# Mutating a minibinder against a Pedobacter sigma factor

We start with a 63-residue minibinder built from four helices, and with no clear picture of how it sits: the model finds no reliable placement for it on the target. That target is a sigma-70 family RNA polymerase sigma factor from Pedobacter, possibly just one domain of it. Every structure and every change in binding here is a computer prediction, not a measurement.

The target sequence: MTSLDEKKILEELNAGNYQAFTVLYEKYWETLFLYVQRIIHNESEAKDIIQDTFLTIWNLKGKLGHVHSFKAYALTIAGRKALRHIRNHAHKTELIDGFITFLKDHEPNALDQLIKNELAIFVNQEIDKMPERMRETYKKSREEGLSNREIAALMEVSDQTVKKQINYSLRHLRLGLSKFHVLFIFCFLFQ

The starting binder: SDEEDDKVLRLLGALHNDPDNISPEEIKEIADFLGIPVSTVEKMLSSGSAKVLAKMIKLKYAQ

Predicted complex (target, then binder):
């Protein structure tokens, strides 16, 4: 399909032609999905973002006269929705855990090893600031490798209480890392 | 704002698509967004740490 053909289809979409909308949807939904997945790893949430993107574009029919490239326009909308999803839906604990996992799995050069070591020191300091029960639960899970069931038995609490304590500990770490110390660690290392 | 979001998307795209050809303007924008020195961003890029920079940007944005 040439850019002139796509421009005509975009004009028809702007005029309210549902068949033109369907053509653009079929052509671009996978491209948008792969793009959104770079930001949001959850497949179901990424699919929801794509559906909302196309609904938004359909509802903007009559207002698309300034659009030269449907692909670029749709990617912009989808990207914004994906970023706002991160900010609004508080998958912040998953971002922190994913960052820590990435550092563990990354084959480091010397710089990455320095970052990993300083981050480990900082994480331990933040763990030491946790309430005693939260800290104990986190250490048994992450440092001793105990299952939630084993931790629950040792601490005489439910499996669900253990899950909640682990989630709260990750939120505690995320706040410390993102506000004050990840960027400070980089500045300190490269003075 | 739409302007901040578009800038973040552009920087993430550059780091993902072409990490070896990050422009001086993009390096400065990354440094300013993260609140770290330009020399630190340059050092990280030259050592192949573009994915780390991208994760730092997402973490800062999620603040």

Mutations are always in the binder. Each mutant is made from, and compared with, the best design so far, which we call the baseline.

## L9S + S47F

We swap a helix 1 leucine for serine and a helix 3 serine for phenylalanine. Neither original has a known partner. Predicted affinity for the target is reduced. The mutant has no reliable placement either, so contacts cannot tell us why.

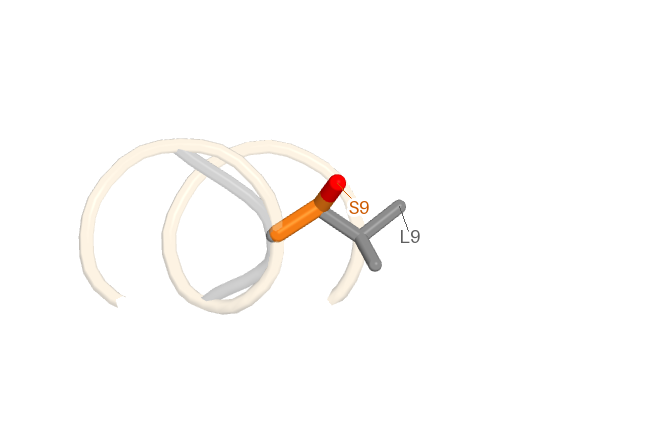
L9S with no target residue near enough to draw; close-ups show old side chains in gray, new ones in orange and target residues in blue. Throughout, dashed lines are the polar contacts of just the one model drawn; the text follows the consensus of the predictions, so the two can differ.

## L12S + K51M

Here helix 1 trades a leucine for serine and helix 4 a lysine for methionine, again with no contacts to go on. This mutant is predicted to bind more weakly than the baseline. Its position stays uncertain, and the cause is unclear.

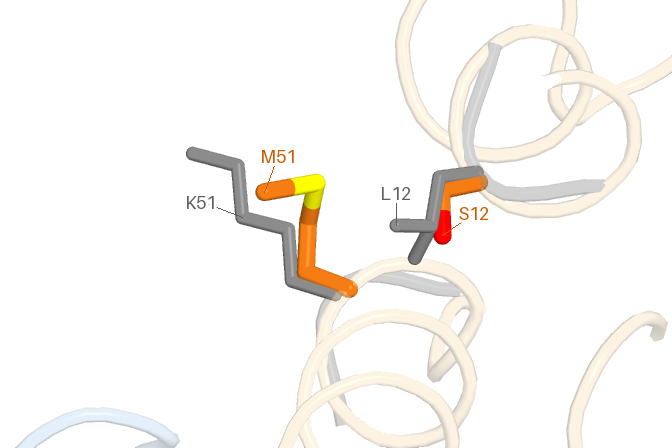
L12S and K51M, with no target residue within drawing range.

## I36L + K58M

I36 lies in a loop and K58 in helix 4, both without defined partners. When we examine modelled binding, the result is a loss. No dependable interface emerges, and we cannot say which mutation is responsible.

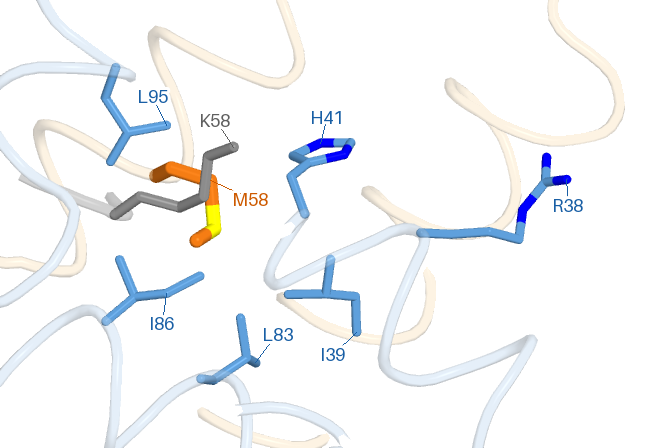
K58M near target residues R38, I39, I86 and L95.

## D6E + L34R

Now we lengthen an acid in helix 1 and put a charge in place of a helix 2 leucine. What either touches is unknown. Predicted recognition of the target is poorer, with no settled pose to explain it.

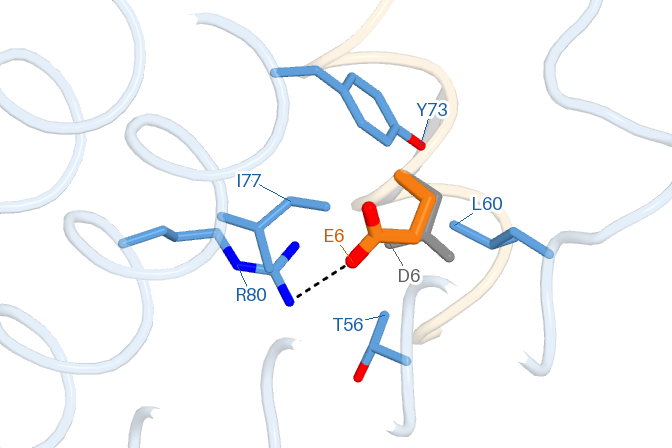
D6E near target residues Y73, I77 and R80.

## K55R + L59F

Both positions are in helix 4, with no assigned contacts. One keeps its charge and the other stays hydrophobic. What the pair produces is essentially unaltered predicted binding. The placement is still unresolved, and the starting design remains our baseline.

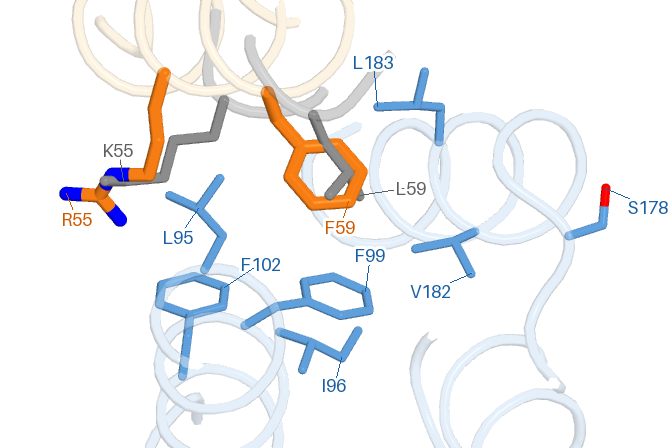
K55R and L59F near target residues L95, F99, F102 and V182.

## G13D + K55V

We give helix 1 an aspartate in place of glycine, and helix 4 a valine in place of lysine. Neither old residue has an identifiable partner. Predicted affinity improves, and this becomes the baseline.

We also get a credible pose. D13 forms a salt bridge with target R38, and both hydrogen-bonds to and rests against target Y35. V55 lies against target C187 and Q191. An acid matched to an arginine could fix the binder's position, while valine offers a compact nonpolar surface. Either or both may drive the gain.

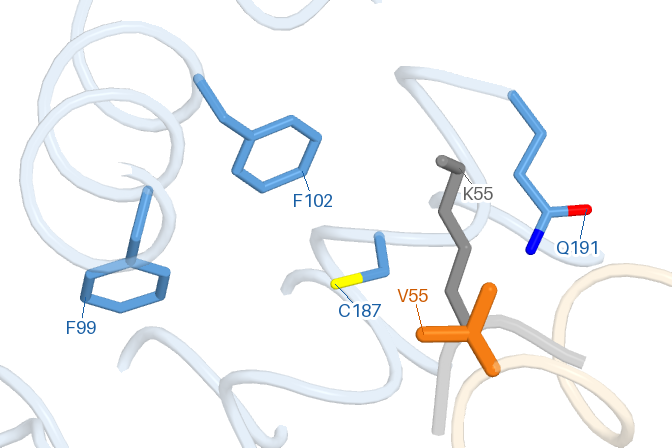
K55V with target residues F99, F102, C187 and Q191.

## D6S + V8A

In helix 1, D6 makes a salt bridge with target R80, and V8 leans on target L83. We shorten both. This mutant is expected to bind far more weakly than the baseline. The defined pose disappears, plausibly because an ion pair and a hydrophobic contact go at once.

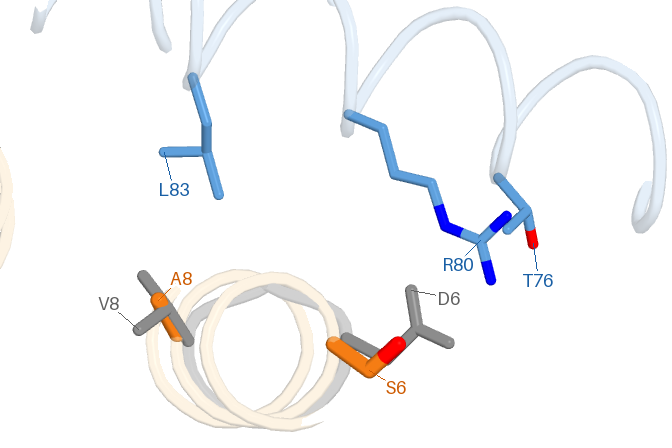
D6S and V8A with target residues T76, R80 and L83.

## H16K + S47H

H16 in helix 1 rests against target R38, while S47 in helix 3 just grazes target L111. The computed result for binding is a large loss, and the binder can no longer be placed reliably. A lysine beside R38 may be repelled, though the new histidine could also contribute.

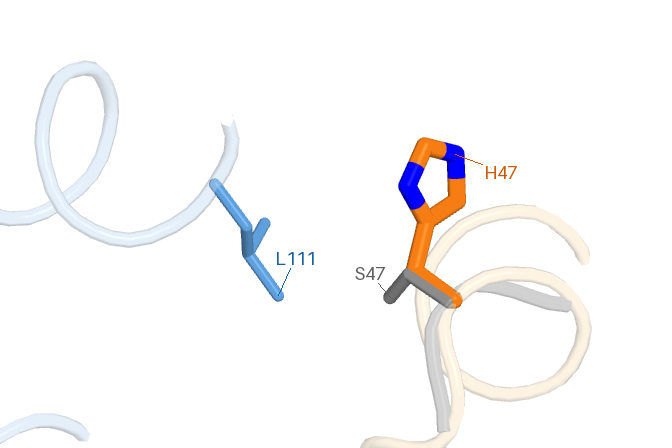
S47H beside target residue L111.

## H16Y + Q63I

We return to H16, the neighbor of target R38, and also change the terminal Q63, which has no lasting contact. Predicted recognition is better, so both mutations join the baseline.

Y16 keeps the contact with R38, and I63 lies along target K92. An aromatic ring suits the flat end of an arginine, and isoleucine suits a lysine's hydrocarbon stem. The pose also shifts: binder V52 moves from target F188 to L103, and binder L59 leaves target F184. Binder Y61 gains target I86 and now hydrogen-bonds to target R87 through backbone. The benefit may be spread across this rearrangement.

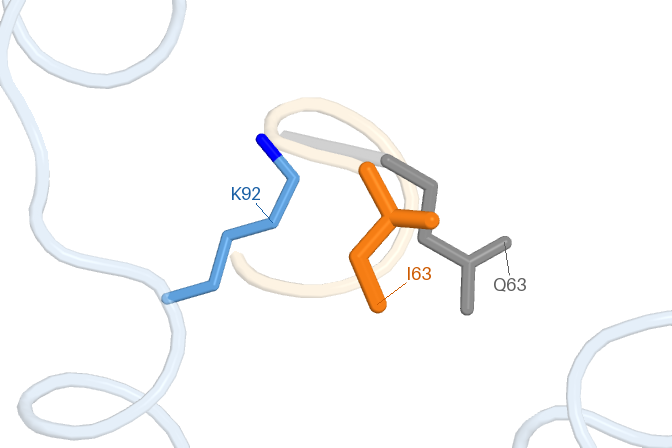
Q63I beside target residue K92.

## L9A + L59V

L9 in helix 1 nestles against target G79, R80 and L83, and L59 in helix 4 meets target L95. Trimming both produces much weaker predicted binding, with no dependable pose. The replacements are still nonpolar, so the likely problem is that they do not reach far enough.

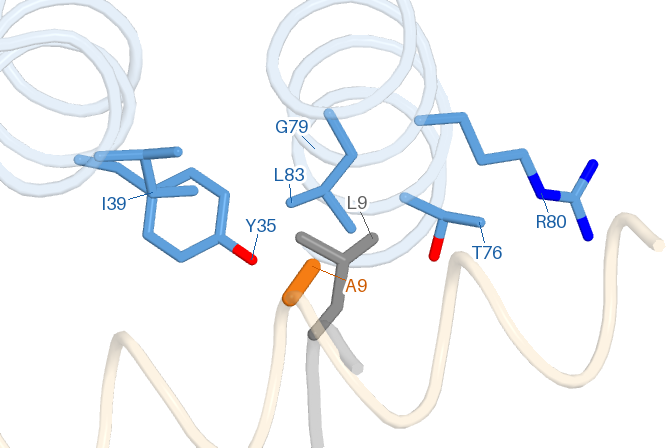
L9A with target residues including G79, R80 and L83.

## L59K + K60Y

L59, against target L95, becomes lysine, and its neighbor K60, which has no regular partner, becomes tyrosine. Predicted affinity falls sharply, and the placement becomes uncertain. A charge probably fits this hydrophobic contact badly, although we cannot separate its effect from the tyrosine's.

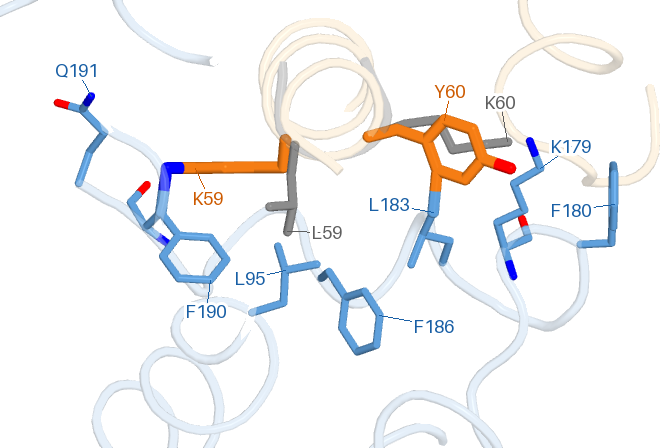
L59K and K60Y near target residues L95, F180, L183 and F186.

## L9P + L12Y

Back in helix 1, L9 sits against target G79, R80 and L83, and L12 only brushes that same L83. This mutant is predicted to bind far more weakly. No clear pose survives. Proline removes the leucine's reach and tends to break helices, and tyrosine may crowd the neighboring space.

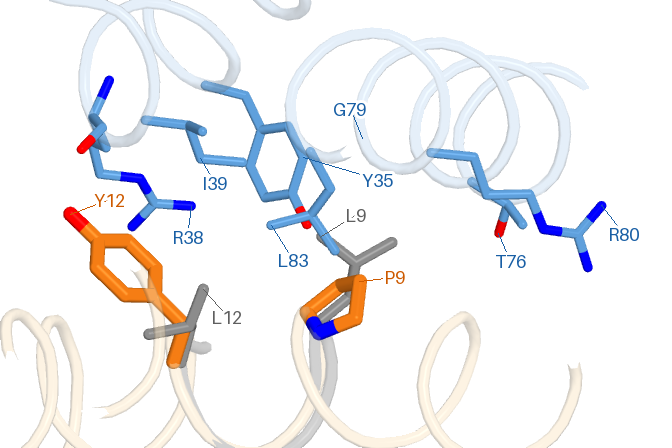
L9P and L12Y with target residues including I39, G79, R80 and L83.

## L12I + K58E

L12 makes its light contact with target L83, and K58 in helix 4 hydrogen-bonds to the backbone of target R38. Modelled binding shows a large loss, and the pose is no longer defined. Glutamate cannot donate a hydrogen bond to a backbone carbonyl, and it brings charge toward nonpolar target residues. Isoleucine's different branching may also matter.

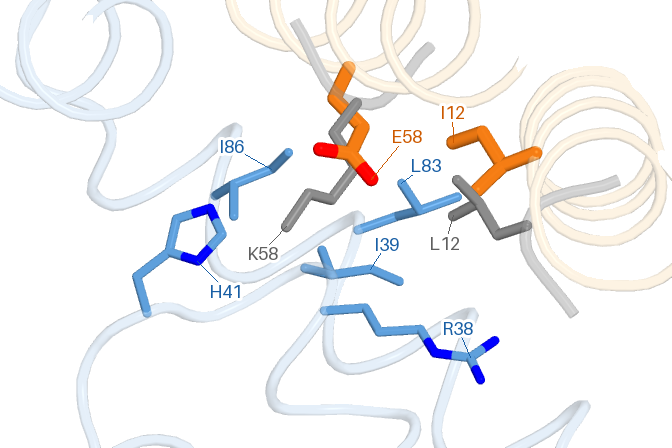
L12I and K58E with target residues R38, I39, L83 and I86.

## L9E + M56W

We put an acid at L9, which lies on target G79, R80 and L83, and enlarge M56 in helix 4, which touches target F99. Predicted recognition is much poorer, without a trustworthy pose. Even with R80 nearby, position 9 seems to need hydrophobic packing, though tryptophan's bulk is another possible cause.

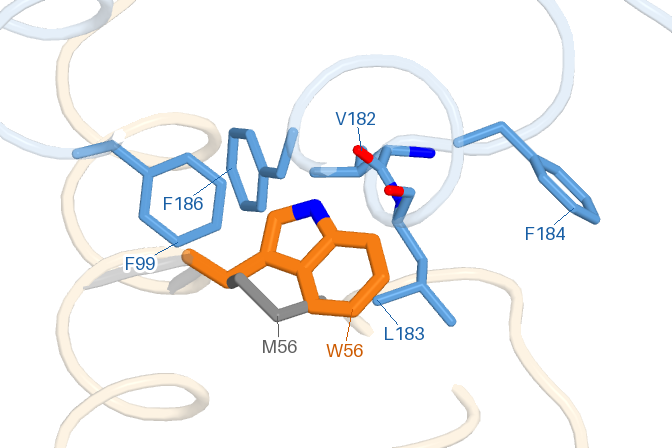
M56W with target residues including F99, V182 and L183.

## V52D + I63T

V52 in helix 4 contacts target L103, and the terminal I63 contacts target K92. Making both polar produces weaker predicted binding.

The binder shifts. D52 now lies against target F102, T63 only skims target L183, and binder V55 and M56 both lose target F99. Polar side chains probably hold helix 4 less well against this oily surface.

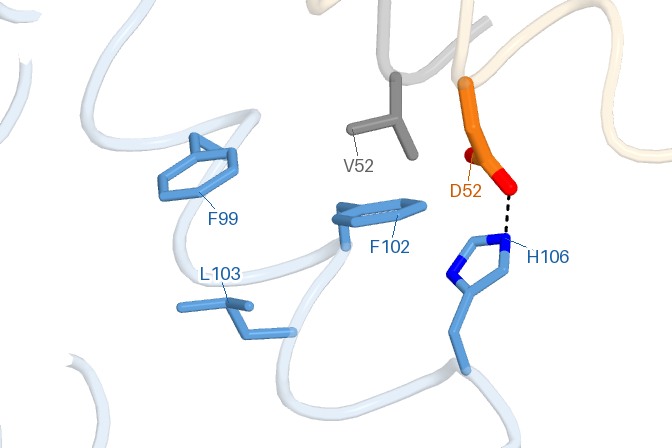
V52D with target residues F99, F102, L103 and H106.

## T40E + K58L

T40 in helix 3 makes only glancing contact with target L111, and K58 has its hydrogen bond to the target backbone at R38. Predicted affinity improves greatly, and we carry both mutations forward.

E40 has no persistent contact, whereas L58 settles against target I39, I86 and F99. As the pose adjusts, binder D5 gains target L83, L12 gains target I39, and Y16 hydrogen-bonds to the R38 backbone. Binder D2, V52 and M56 give up their packing on target R80, L103 and F99, respectively.

Leucine filling a hydrophobic site is the likeliest explanation, though it is not tested alone. Remember that methionine here, paired with I36L, lowers predicted binding in the starting design, so side-chain shape or the surrounding mutations may matter too.

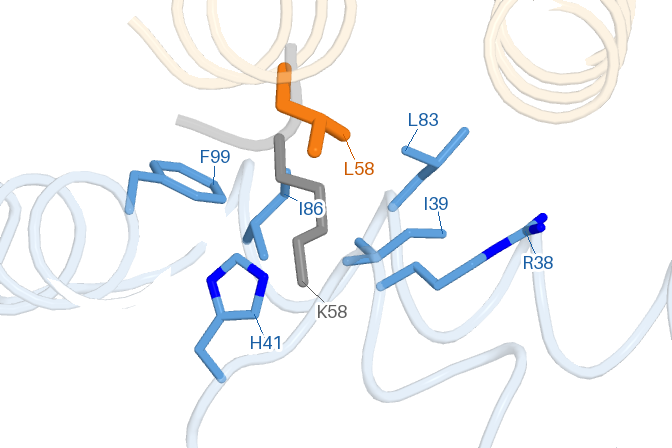
K58L with target residues including I39, I86 and F99.

## D6N + I36V

D6 has its salt bridge with target R80, and loop residue I36 has no consistent contact. This mutant is expected to bind about as well as the baseline, which we keep. N6 hydrogen-bonds to R80, and V36 stays clear of the target. So the charge looks dispensable. Since the serine and glutamate mutants fare worse, length may count, but each carries a second mutation.

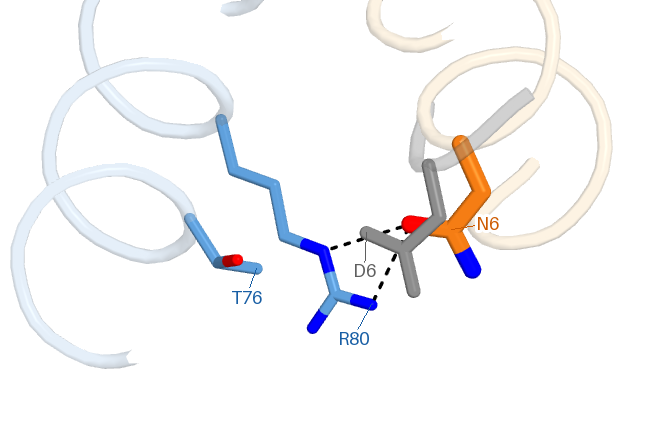
D6N with target residues T76 and R80.

## V8F + M44V

V8 rests on target L83, while M44 in helix 3 has no steady partner. The predicted result is a large loss of binding.

F8 hardly reaches L83, and V44 makes no lasting contact. Binder D2 picks up packing and a salt bridge with target R80, but binder L12 loses target I39. The ring may unseat helix 1, or valine may disturb the binder's own fold.

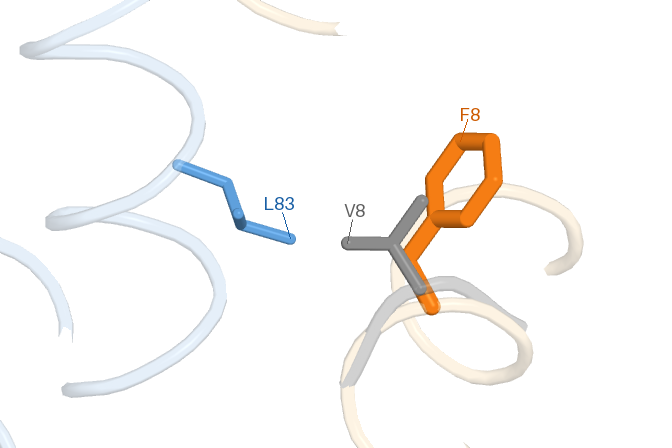
V8F beside target residue L83.

## What this target wants from a binder

The best design carries G13D + H16Y + T40E + K55V + K58L + Q63I. It has a confidently modelled interface and is predicted to bind far better than the start.

Its sequence: SDEEDDKVLRLLDALYNDPDNISPEEIKEIADFLGIPVSEVEKMLSSGSAKVLAVMILLKYAI

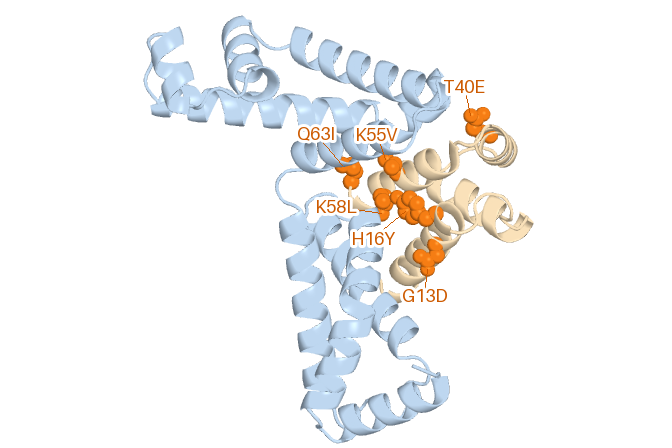
The final complex, with the target in pale blue, the binder in pale orange and side chains that differ from the start as orange spheres.

The predictions favor an interface carried by helices 1 and 4, with a hydrophobic center. On helix 1, that means a compact valine at 8 against target L83, leucine at 9 against target G79, R80 and L83, and leucine at 12 against target I39. On helix 4, binder V55, L58 and L59 gather around target F99, with L58 also reaching target I39 and I86. Binder Y61, A62 and I63 extend the contact over target I86, R87 and K92, and binder K51 lies along target F102, H106 and E107.

Around that center, the predictions favor partners for the target's arginines. Binder E4 pairs with target R87, and aspartate or asparagine at 6 meets target R80. Target R38 is engaged by an acid at 13, a tyrosine at 16 and a hydrogen bond from binder N17.

They disfavor shrinking or charging the leucines at 9 and 59, replacing L12, moving to alanine or phenylalanine at 8, proline in helix 1, lysine at 16, and acids at 52 or 58. Because every mutant changes two positions, these single-position preferences remain inferences.